Client: The target is the anti-sigma factor antagonist from Actinoplanes: MIELSAGPAGVTRVSVTGEIDMDSSDELAAALRDAAERAGTRTVVVDFAGVTFCDSSGIRVLDEAYALTARRRIALQLVRVQPQVRRVLEIVGMTALLTHA

The starting nanobody, numbered sequentially rather than by an antibody scheme, is: EVQLLESGGGLVQAGDSLRLSCAASGRTLNDYHVGWFRQAPGKEREFVAAIRWSGNIRYYADSVKGRFTISRDNAKNTVYLQMNSLKPEDTAIYYCAAVDVRNGGPMYYPSDVDYWGQGTQVTVSS

Folding the sequences together gives this model.
């Protein structure tokens, strides 16, 4: 389950719930693209409070989203990352996304 | 071609809840992103909420996040907008909107919409 909302000051929020794996990662990719393509977006804040698991397919989606947002001069941030998911992201070197987690 | 018919509008008091329905005919909603826009007197039509064809991605205007919930029942060919904690500023005509998944992306602006319903009035008194 993914919910997007427009916030003030050019923030688009993406709230994600459930497991991110090969069956769900395409939807996460679509949601992050939609957020980055919304007119006026300067920052995409992805709320991971409901994300209990994230495998290599989810990591690839996040890496591609980071590249996409960087090309558009949009900041991409993860917040409220659960410890087990945070550990995986740190191991693979995605600390730039975790500045505000 | 899909035809959209809204229902469930009415007059309520602040703090009340309403559920709007958008029933589709002519085509199944399986191939559409569906959403709601609203227009208050003297204002432009504004985005409220949308749901992708799969039901797994939902979009909300910041002003309604946490109070409104969009859902779809493809077996009934219907989309719902549950509106809780209604405020006088929610007073508007609410329009169901659809975008063919093959023709469009996210539904943020009236110009993105392929098909409109006729609208249903929601009035929230204080």
């Amino acid at each position: 389950m993914i919910e997007l909302s427009a916030g003030p000051a050019g923030v688009t929020r993406v709230s994600v719930t459930g497991e991110i794996d090969m069956d769900s990662s395409d939807e996460l990719a679509a949601a992050l693209r939609d957020a980055a393509e919304r007119a006026g977006t300067r920052t995409v804040v992805v709320d991971f409070a409901g994300v209990t698991f994230c495998d290599s397919s989810g990591i690839r989606v996040l890496d591609e989203a980071y590249a996409l947002t960087a090309r558009r001069r949009i900041a991409l941030q993860l917040v409220r990352v659960q410890p087990q998911v945070r550990r995986v992201l740190e191991i693979v070197g995605m600390t730039a996304l975790l500045t505000h987690a | 071609e899909v035809q959209l018919l809204e229902s469930g509008g009415g007059l309520v008091q602040a703090g009340d809840s309403l559920r709007l329905s958008c029933a589709a005919s002519g085509r199944t909603l399986n191939d559409y992103h569906v959403g709601w826009f609203r227009q208050a007197p003297g204002k432009e039509r504004e985005f409220v909420a949308a749901i992708r064809w799969s039901g797994n991605i939902r979009y909300y205007a910041d002003s309604v996040k946490g109070r409104f919930t969009i859902s779809r029942d493809n077996a009934k060919n219907t989309v719902y907008l549950q509106m809780n904690s209604l405020k006088p500023e929610d007073t508007a005509i609410y329009y169901c909107a659809a975008v063919d998944v093959r023709n469009g992306g996210p539904m943020y602006y009236p110009s993105d919409v392929d098909y409109w319903g006729q609208g249903t009035q929601v009035t929230v008194s204080s």

Consultant: The structures and binding effects here are plausible, but all are computed rather than measured.

Client: What does P106S do to the nanobody?

Consultant: It is expected to hurt. P106, in CDR3, rests against the target's D34, and with serine there the complex has no dependable model. Proline may supply both a nonpolar surface and a stiff loop. The starting design remains the template, the best so far, on which each step builds.

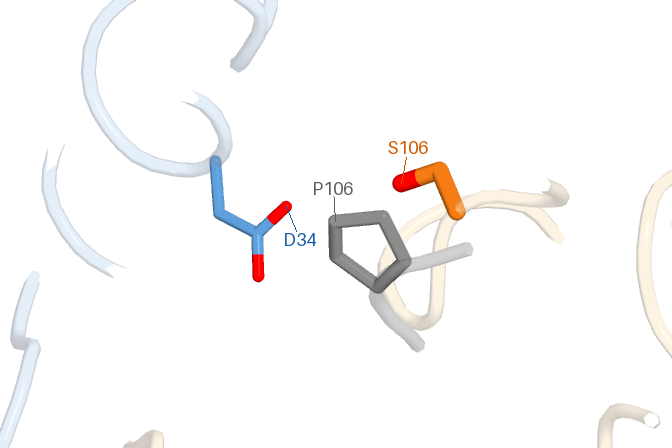
P106S is shown beside target D34, with the old side chain gray, the new one orange and target residues blue. Throughout, dashed lines are the polar contacts of just the one model drawn; only those that persist from model to model count as bonds in the text.

Client: How about G55Y+R58L+Y108F?

Consultant: These are expected to help, and they enter the template. In CDR2, G55 has no steady contact, whereas Y55 lies against D26, E27 and A30 of the target's helix. L58 gives up arginine's salt bridge to target E3 but keeps the backbone pairing with I2 and L4 of the target's strand. In CDR3, F108 loses a hydrogen bond to the target's D34 backbone, stays against R38 and reaches A6. Elsewhere, binder Y109 gains a hydrogen bond to the target's A39 backbone, while binder S54 and N56 lose theirs to E27. Added packing may outweigh the lost polar contacts, though no single mutation can take the credit.

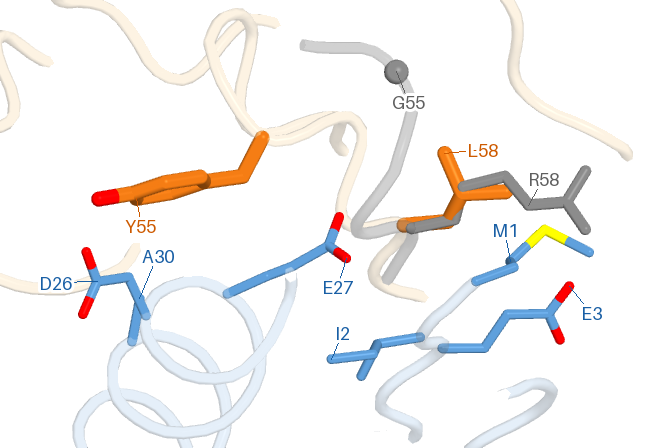
R58L and G55Y are shown with target M1, I2, E3, D26, E27 and A30.

Client: And L58M by itself?

Consultant: That should hurt. Like leucine, methionine pairs with the target's I2 and L4 through its backbone and touches E3, so its own contacts don't explain the result. Binder R52 does come close to target R33, and those positive charges may repel.

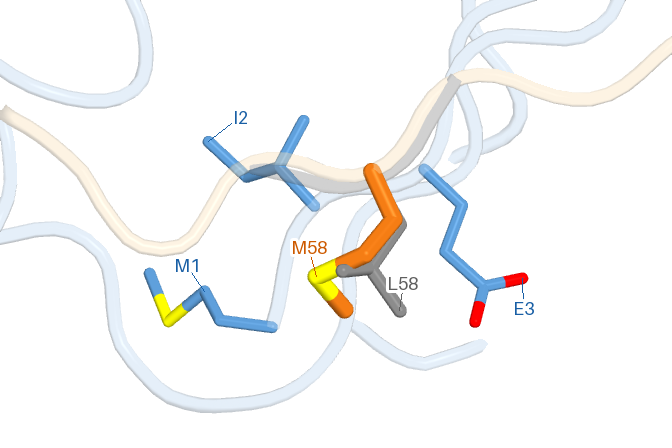
L58M appears beside target M1, I2 and E3.

Client: What comes of R52I+G105R+Y109A?

Consultant: This step is expected to hurt badly, and the nanobody can no longer be placed reliably. Isoleucine cannot form the salt bridge from R52, in CDR2, to target D34. In CDR3, alanine removes the ring of Y109, which lies on target A39, and a bulky arginine replaces a glycine that only grazes target E37. Any of these could contribute.

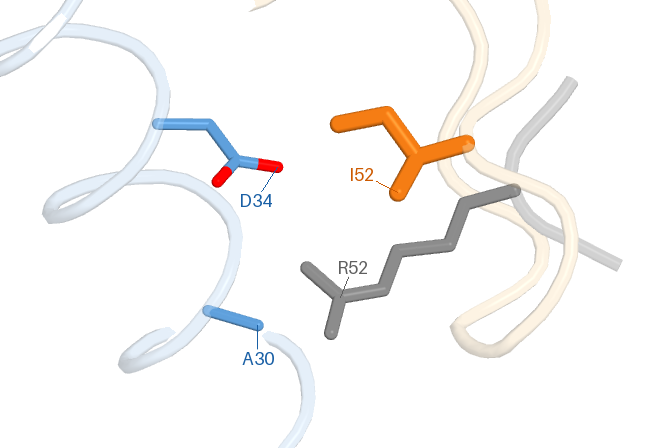
R52I is drawn with target A30 and D34.

Client: What about I57P+L58I+Y109F?

Consultant: They are predicted to hurt greatly, leaving no trustworthy pose. In the template, I57 nestles against the target's I2, E27 and A31, and L58 pairs with the target's strand. Proline restricts the backbone and could distort that pairing from next door. Phenylalanine also lacks the hydroxyl with which Y109 can bond to target A39. These effects can't be separated here.

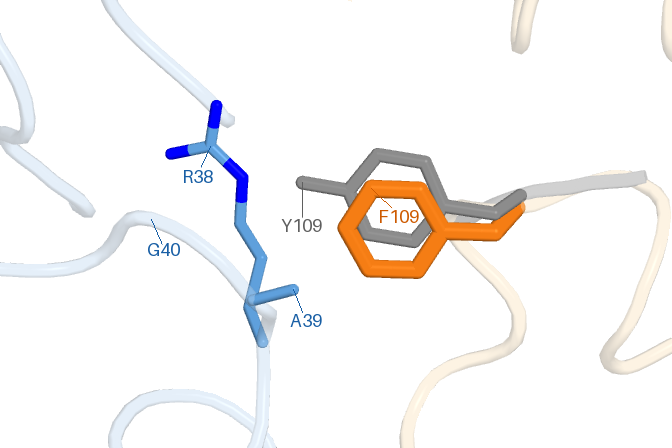
Y109F, laid onto the earlier design's pose, is shown with target R38, A39 and G40.

Client: How does H33Y+N56Y+Y59T fare?

Consultant: The combination is expected to help and becomes the template. In CDR1, H33 hardly reaches target D34, while Y33 presses against it and forms a hydrogen bond. In CDR2, T59 gives up tyrosine's bond to that same aspartate but still touches target L4, so D34 effectively changes partners. Y56, replacing an asparagine with only glancing contacts, touches target M1 and bonds through its backbone to I2 and E27. Binder I57 and P106 also close in on target L4, although binder Y60 loses its backbone bond there.

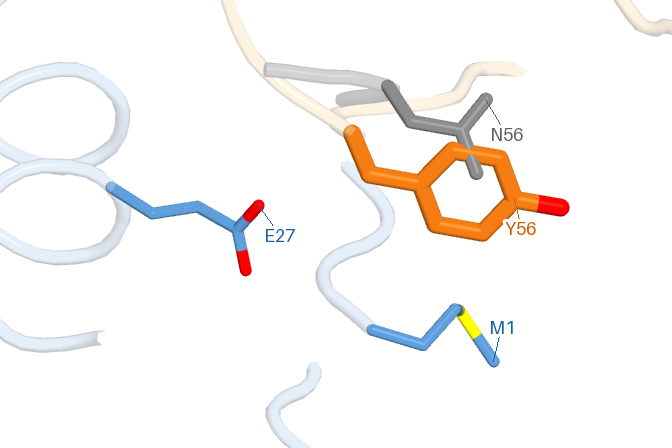
N56Y is shown near target M1 and E27.

Client: What if T59Y puts that tyrosine back?

Consultant: Expect it to hurt. Y59 regains its hydrogen bond to target D34, and binder Y60 pairs with target L4 again, but binder Y56 loses its hold on M1, I2 and E27. With Y33 and Y56 present, a large residue at 59 seems to seat one end of this stretch at the other's expense.

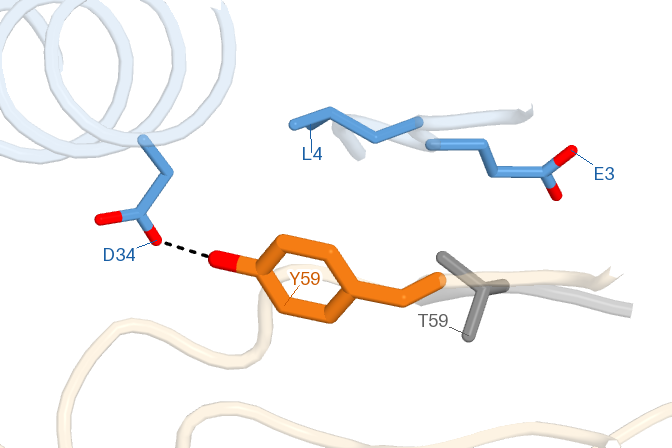
T59Y appears with target E3, L4 and D34.

Client: What does Y55W do?

Consultant: It is predicted to hurt. Tryptophan still covers the target's E27 and A30 but misses D26, and neighboring binder Y56 loses contact with target M1 and I2. The larger ring probably fits this patch of helix less well.

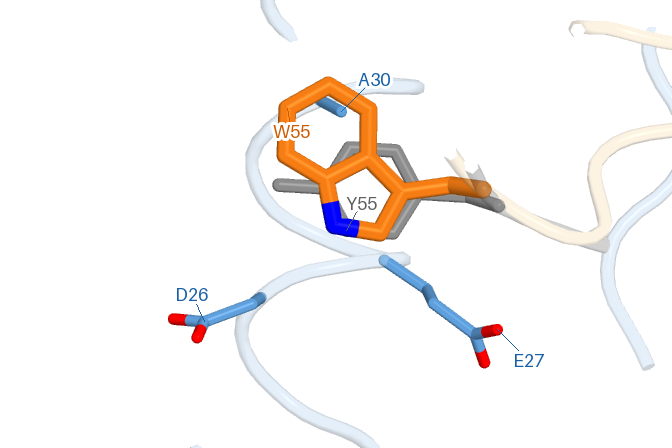
Y55W is drawn against target D26, E27 and A30.

Client: And T59S?

Consultant: This one is expected to help, so S59 joins the template. Where threonine simply leans on target L4, serine forms a hydrogen bond to its backbone, and binder Y33 now touches L4 too. Removing the methyl group may let the hydroxyl turn toward the strand and the surfaces settle closer.

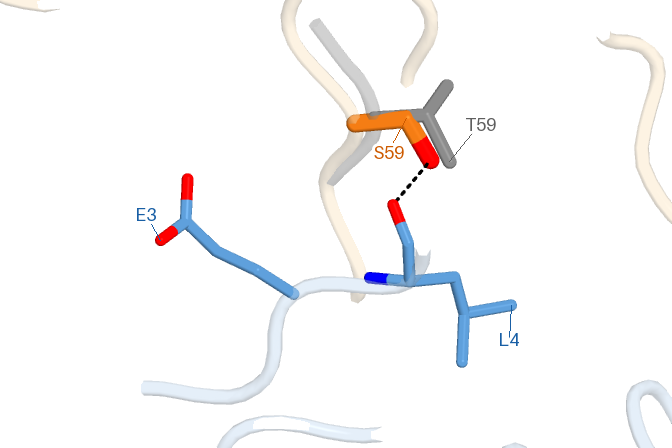
T59S is shown beside target E3 and L4.

Client: What happens with Y33N+Y55S+S59I?

Consultant: Together they should hurt severely, and no convincing complex emerges. The mutations remove the ring that meets target L4 and D34, the ring lying on the target's helix, and the hydroxyl that bonds to its strand. Each loss is a plausible cause, but none is isolated.

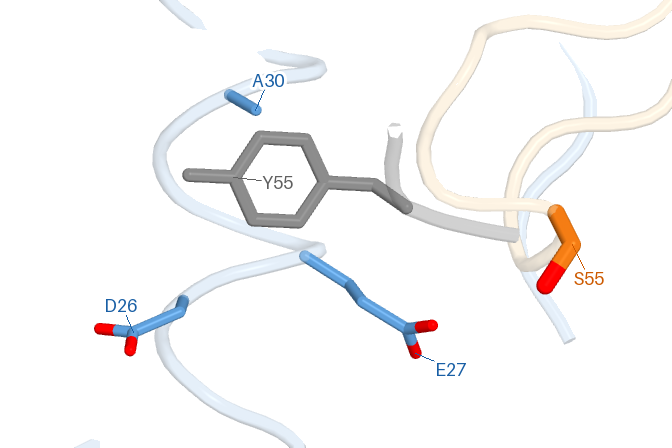
Y55S, overlaid on the earlier design's pose, appears with target D26, E27 and A30.

Client: How about Y56L+L58I+S59N?

Consultant: The prediction is that they hurt. L56 keeps the backbone bond to target E27, and N59 keeps the bond to target L4 while touching L4 and S5. I58, however, pairs only with target I2 and loses L4. Isoleucine branches close to the backbone and, alongside a larger residue at 59, may disturb the strand pairing.

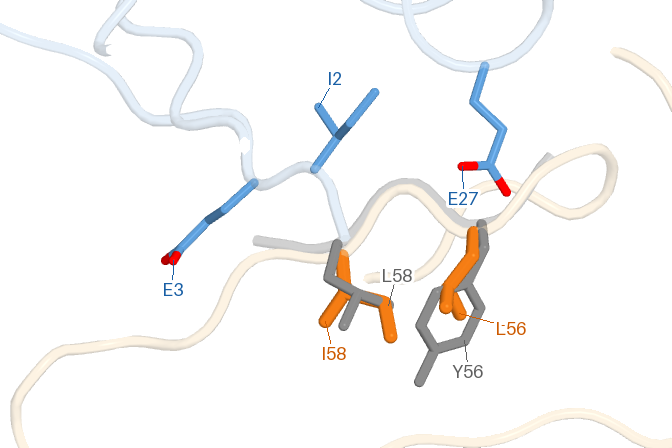
L58I and Y56L are drawn with target I2, E3 and E27.

Client: What does R52Y do alone?

Consultant: It is expected to hurt a great deal. The salt bridge to target D34 is gone, and the binding pose becomes uncertain. Tyrosine can donate a hydrogen bond but has no positive charge, which suggests that arginine's charge, its flexible reach or both matter here.

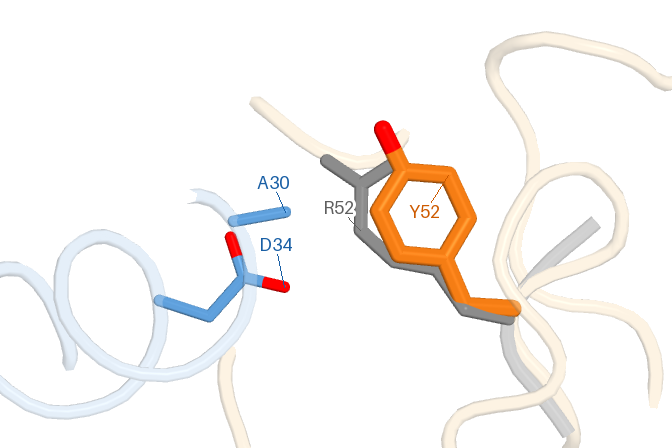
R52Y is shown near target A30 and D34.

Client: And Y33F+Y56F+L58I?

Consultant: These are predicted to hurt. F33 stays on target L4 but, lacking the hydroxyl, lets go of D34. F56 retains the backbone bond to target E27 and touches M1. This time I58 pairs with both I2 and L4 of the target and also touches M1 and E3. The lost D34 bond is thus a reasonable suspect, although isoleucine may carry its own cost.

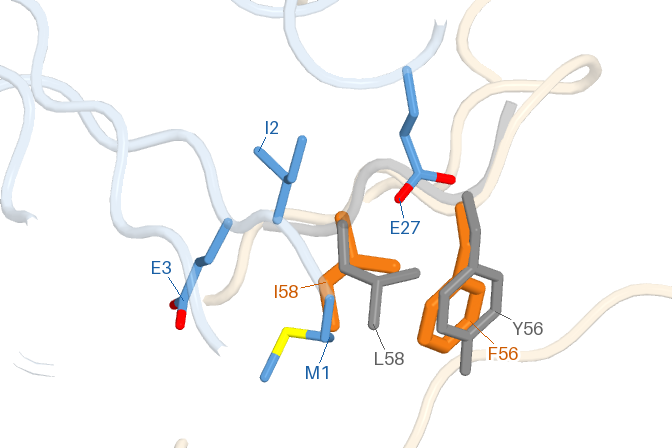
L58I and Y56F appear with target M1, I2, E3 and E27.

Client: Where does L58R+S59Y+P106T lead?

Consultant: It is expected to hurt heavily. R58 restores the salt bridge to target E3, and Y59 the hydrogen bond to target D34. But T106 makes no lasting contact where proline meets the target's L4, D34 and R38. The pose shifts, binder Y33 and I57 come off L4, and binder Y56 loses its bond to E27. The recovered polar contacts apparently cannot make up for the disrupted packing.

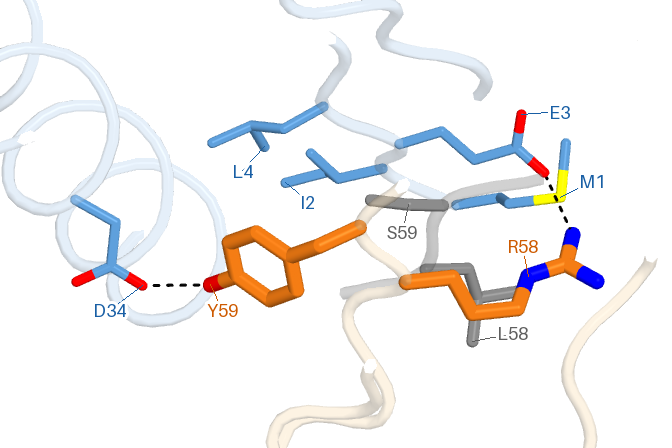
L58R and S59Y are shown with target M1, I2, E3, L4 and D34.

Client: What about Y56N?

Consultant: It should make little difference, and the template keeps Y56. Asparagine makes the same backbone bond to target E27 and adds backbone pairing with I2. This position seems to work mainly through its main chain, so the ring is dispensable.

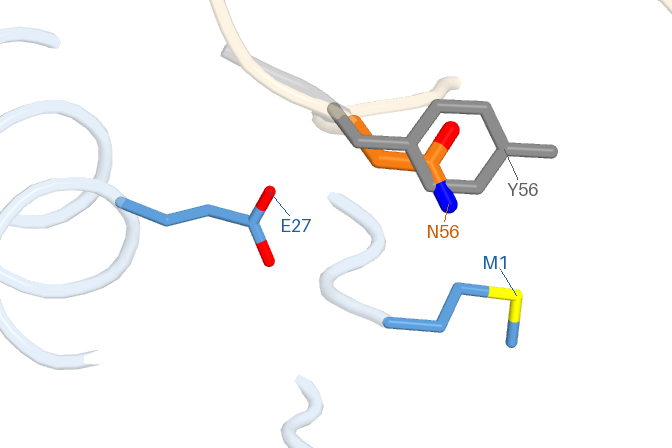
Y56N is drawn beside target M1 and E27.

Client: How does Y56H+V101I+G104P turn out?

Consultant: This set is expected to hurt. H56 preserves the backbone bond to target E27. In CDR3, I101 loses valine's faint contact with target D34, while P104 only brushes target E37, R38 and A39, much as glycine skims that area. The contacts offer little explanation, though proline might strain the loop.

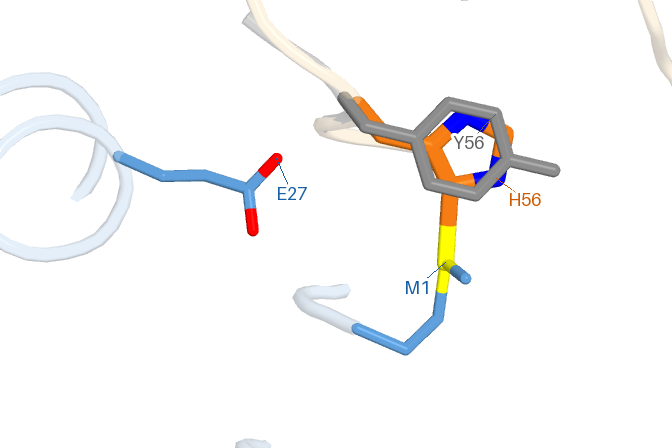
Y56H appears near target M1 and E27.

Client: And R52W?

Consultant: It is predicted to hurt sharply, with no reliable placement on the target. Tryptophan is bulky and neutral and cannot replace the salt bridge to target D34. That matches the tyrosine result and again points to a need for arginine's charge and shape.

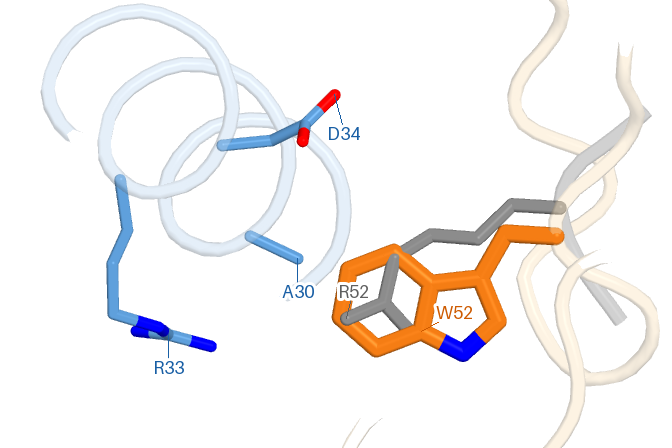
R52W is shown with target A30, R33 and D34.

Client: Which design is best overall, and what does this target want from a binder?

Consultant: The best is the template carrying H33Y+G55Y+N56Y+R58L+Y59S+Y108F. It is predicted to bind far better than the start, with a confidently modelled interface. Its sequence is: EVQLLESGGGLVQAGDSLRLSCAASGRTLNDYYVGWFRQAPGKEREFVAAIRWSYYILSYADSVKGRFTISRDNAKNTVYLQMNSLKPEDTAIYYCAAVDVRNGGPMFYPSDVDYWGQGTQVTVSS

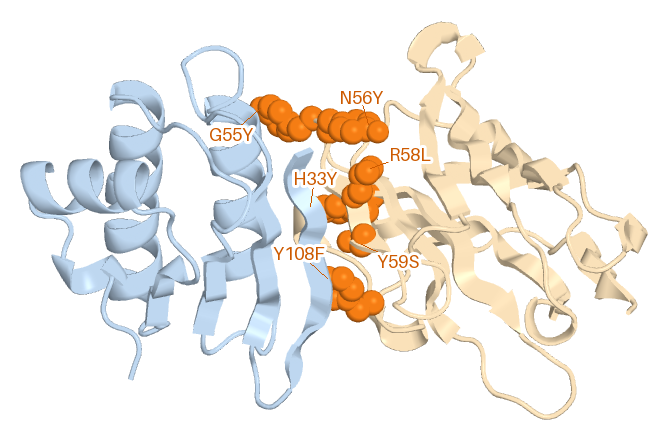
The whole complex shows the target in pale blue and the binder in pale orange, with side chains that differ from the start as orange spheres.

Consultant: The predictions favor a binder that pairs with the target's strand at I2 and L4 while holding D34 on the helix. For D34, they favor binder R52 for a salt bridge and Y33 for a hydrogen bond. Along the strand, they prefer leucine to methionine at binder position 58, and a small serine at 59 that can bond to the target's backbone.

Packing surrounds these bonds. Binder Y55 covers target D26, E27 and A30, and nonpolar I57 spans the target's strand and helix. Binder P106 and F108 both meet target L4 and R38. Binder position 56 accepts tyrosine or asparagine about equally.

The predictions disfavor neutral replacements for R52, small polar replacements for P106, tryptophan at 55, and tyrosine at 59 once Y33 and Y56 are present. Isoleucine at 58 appears only in combinations expected to hurt, so it deserves caution. An added hydrogen bond or salt bridge is best judged by whether the neighboring contacts survive it.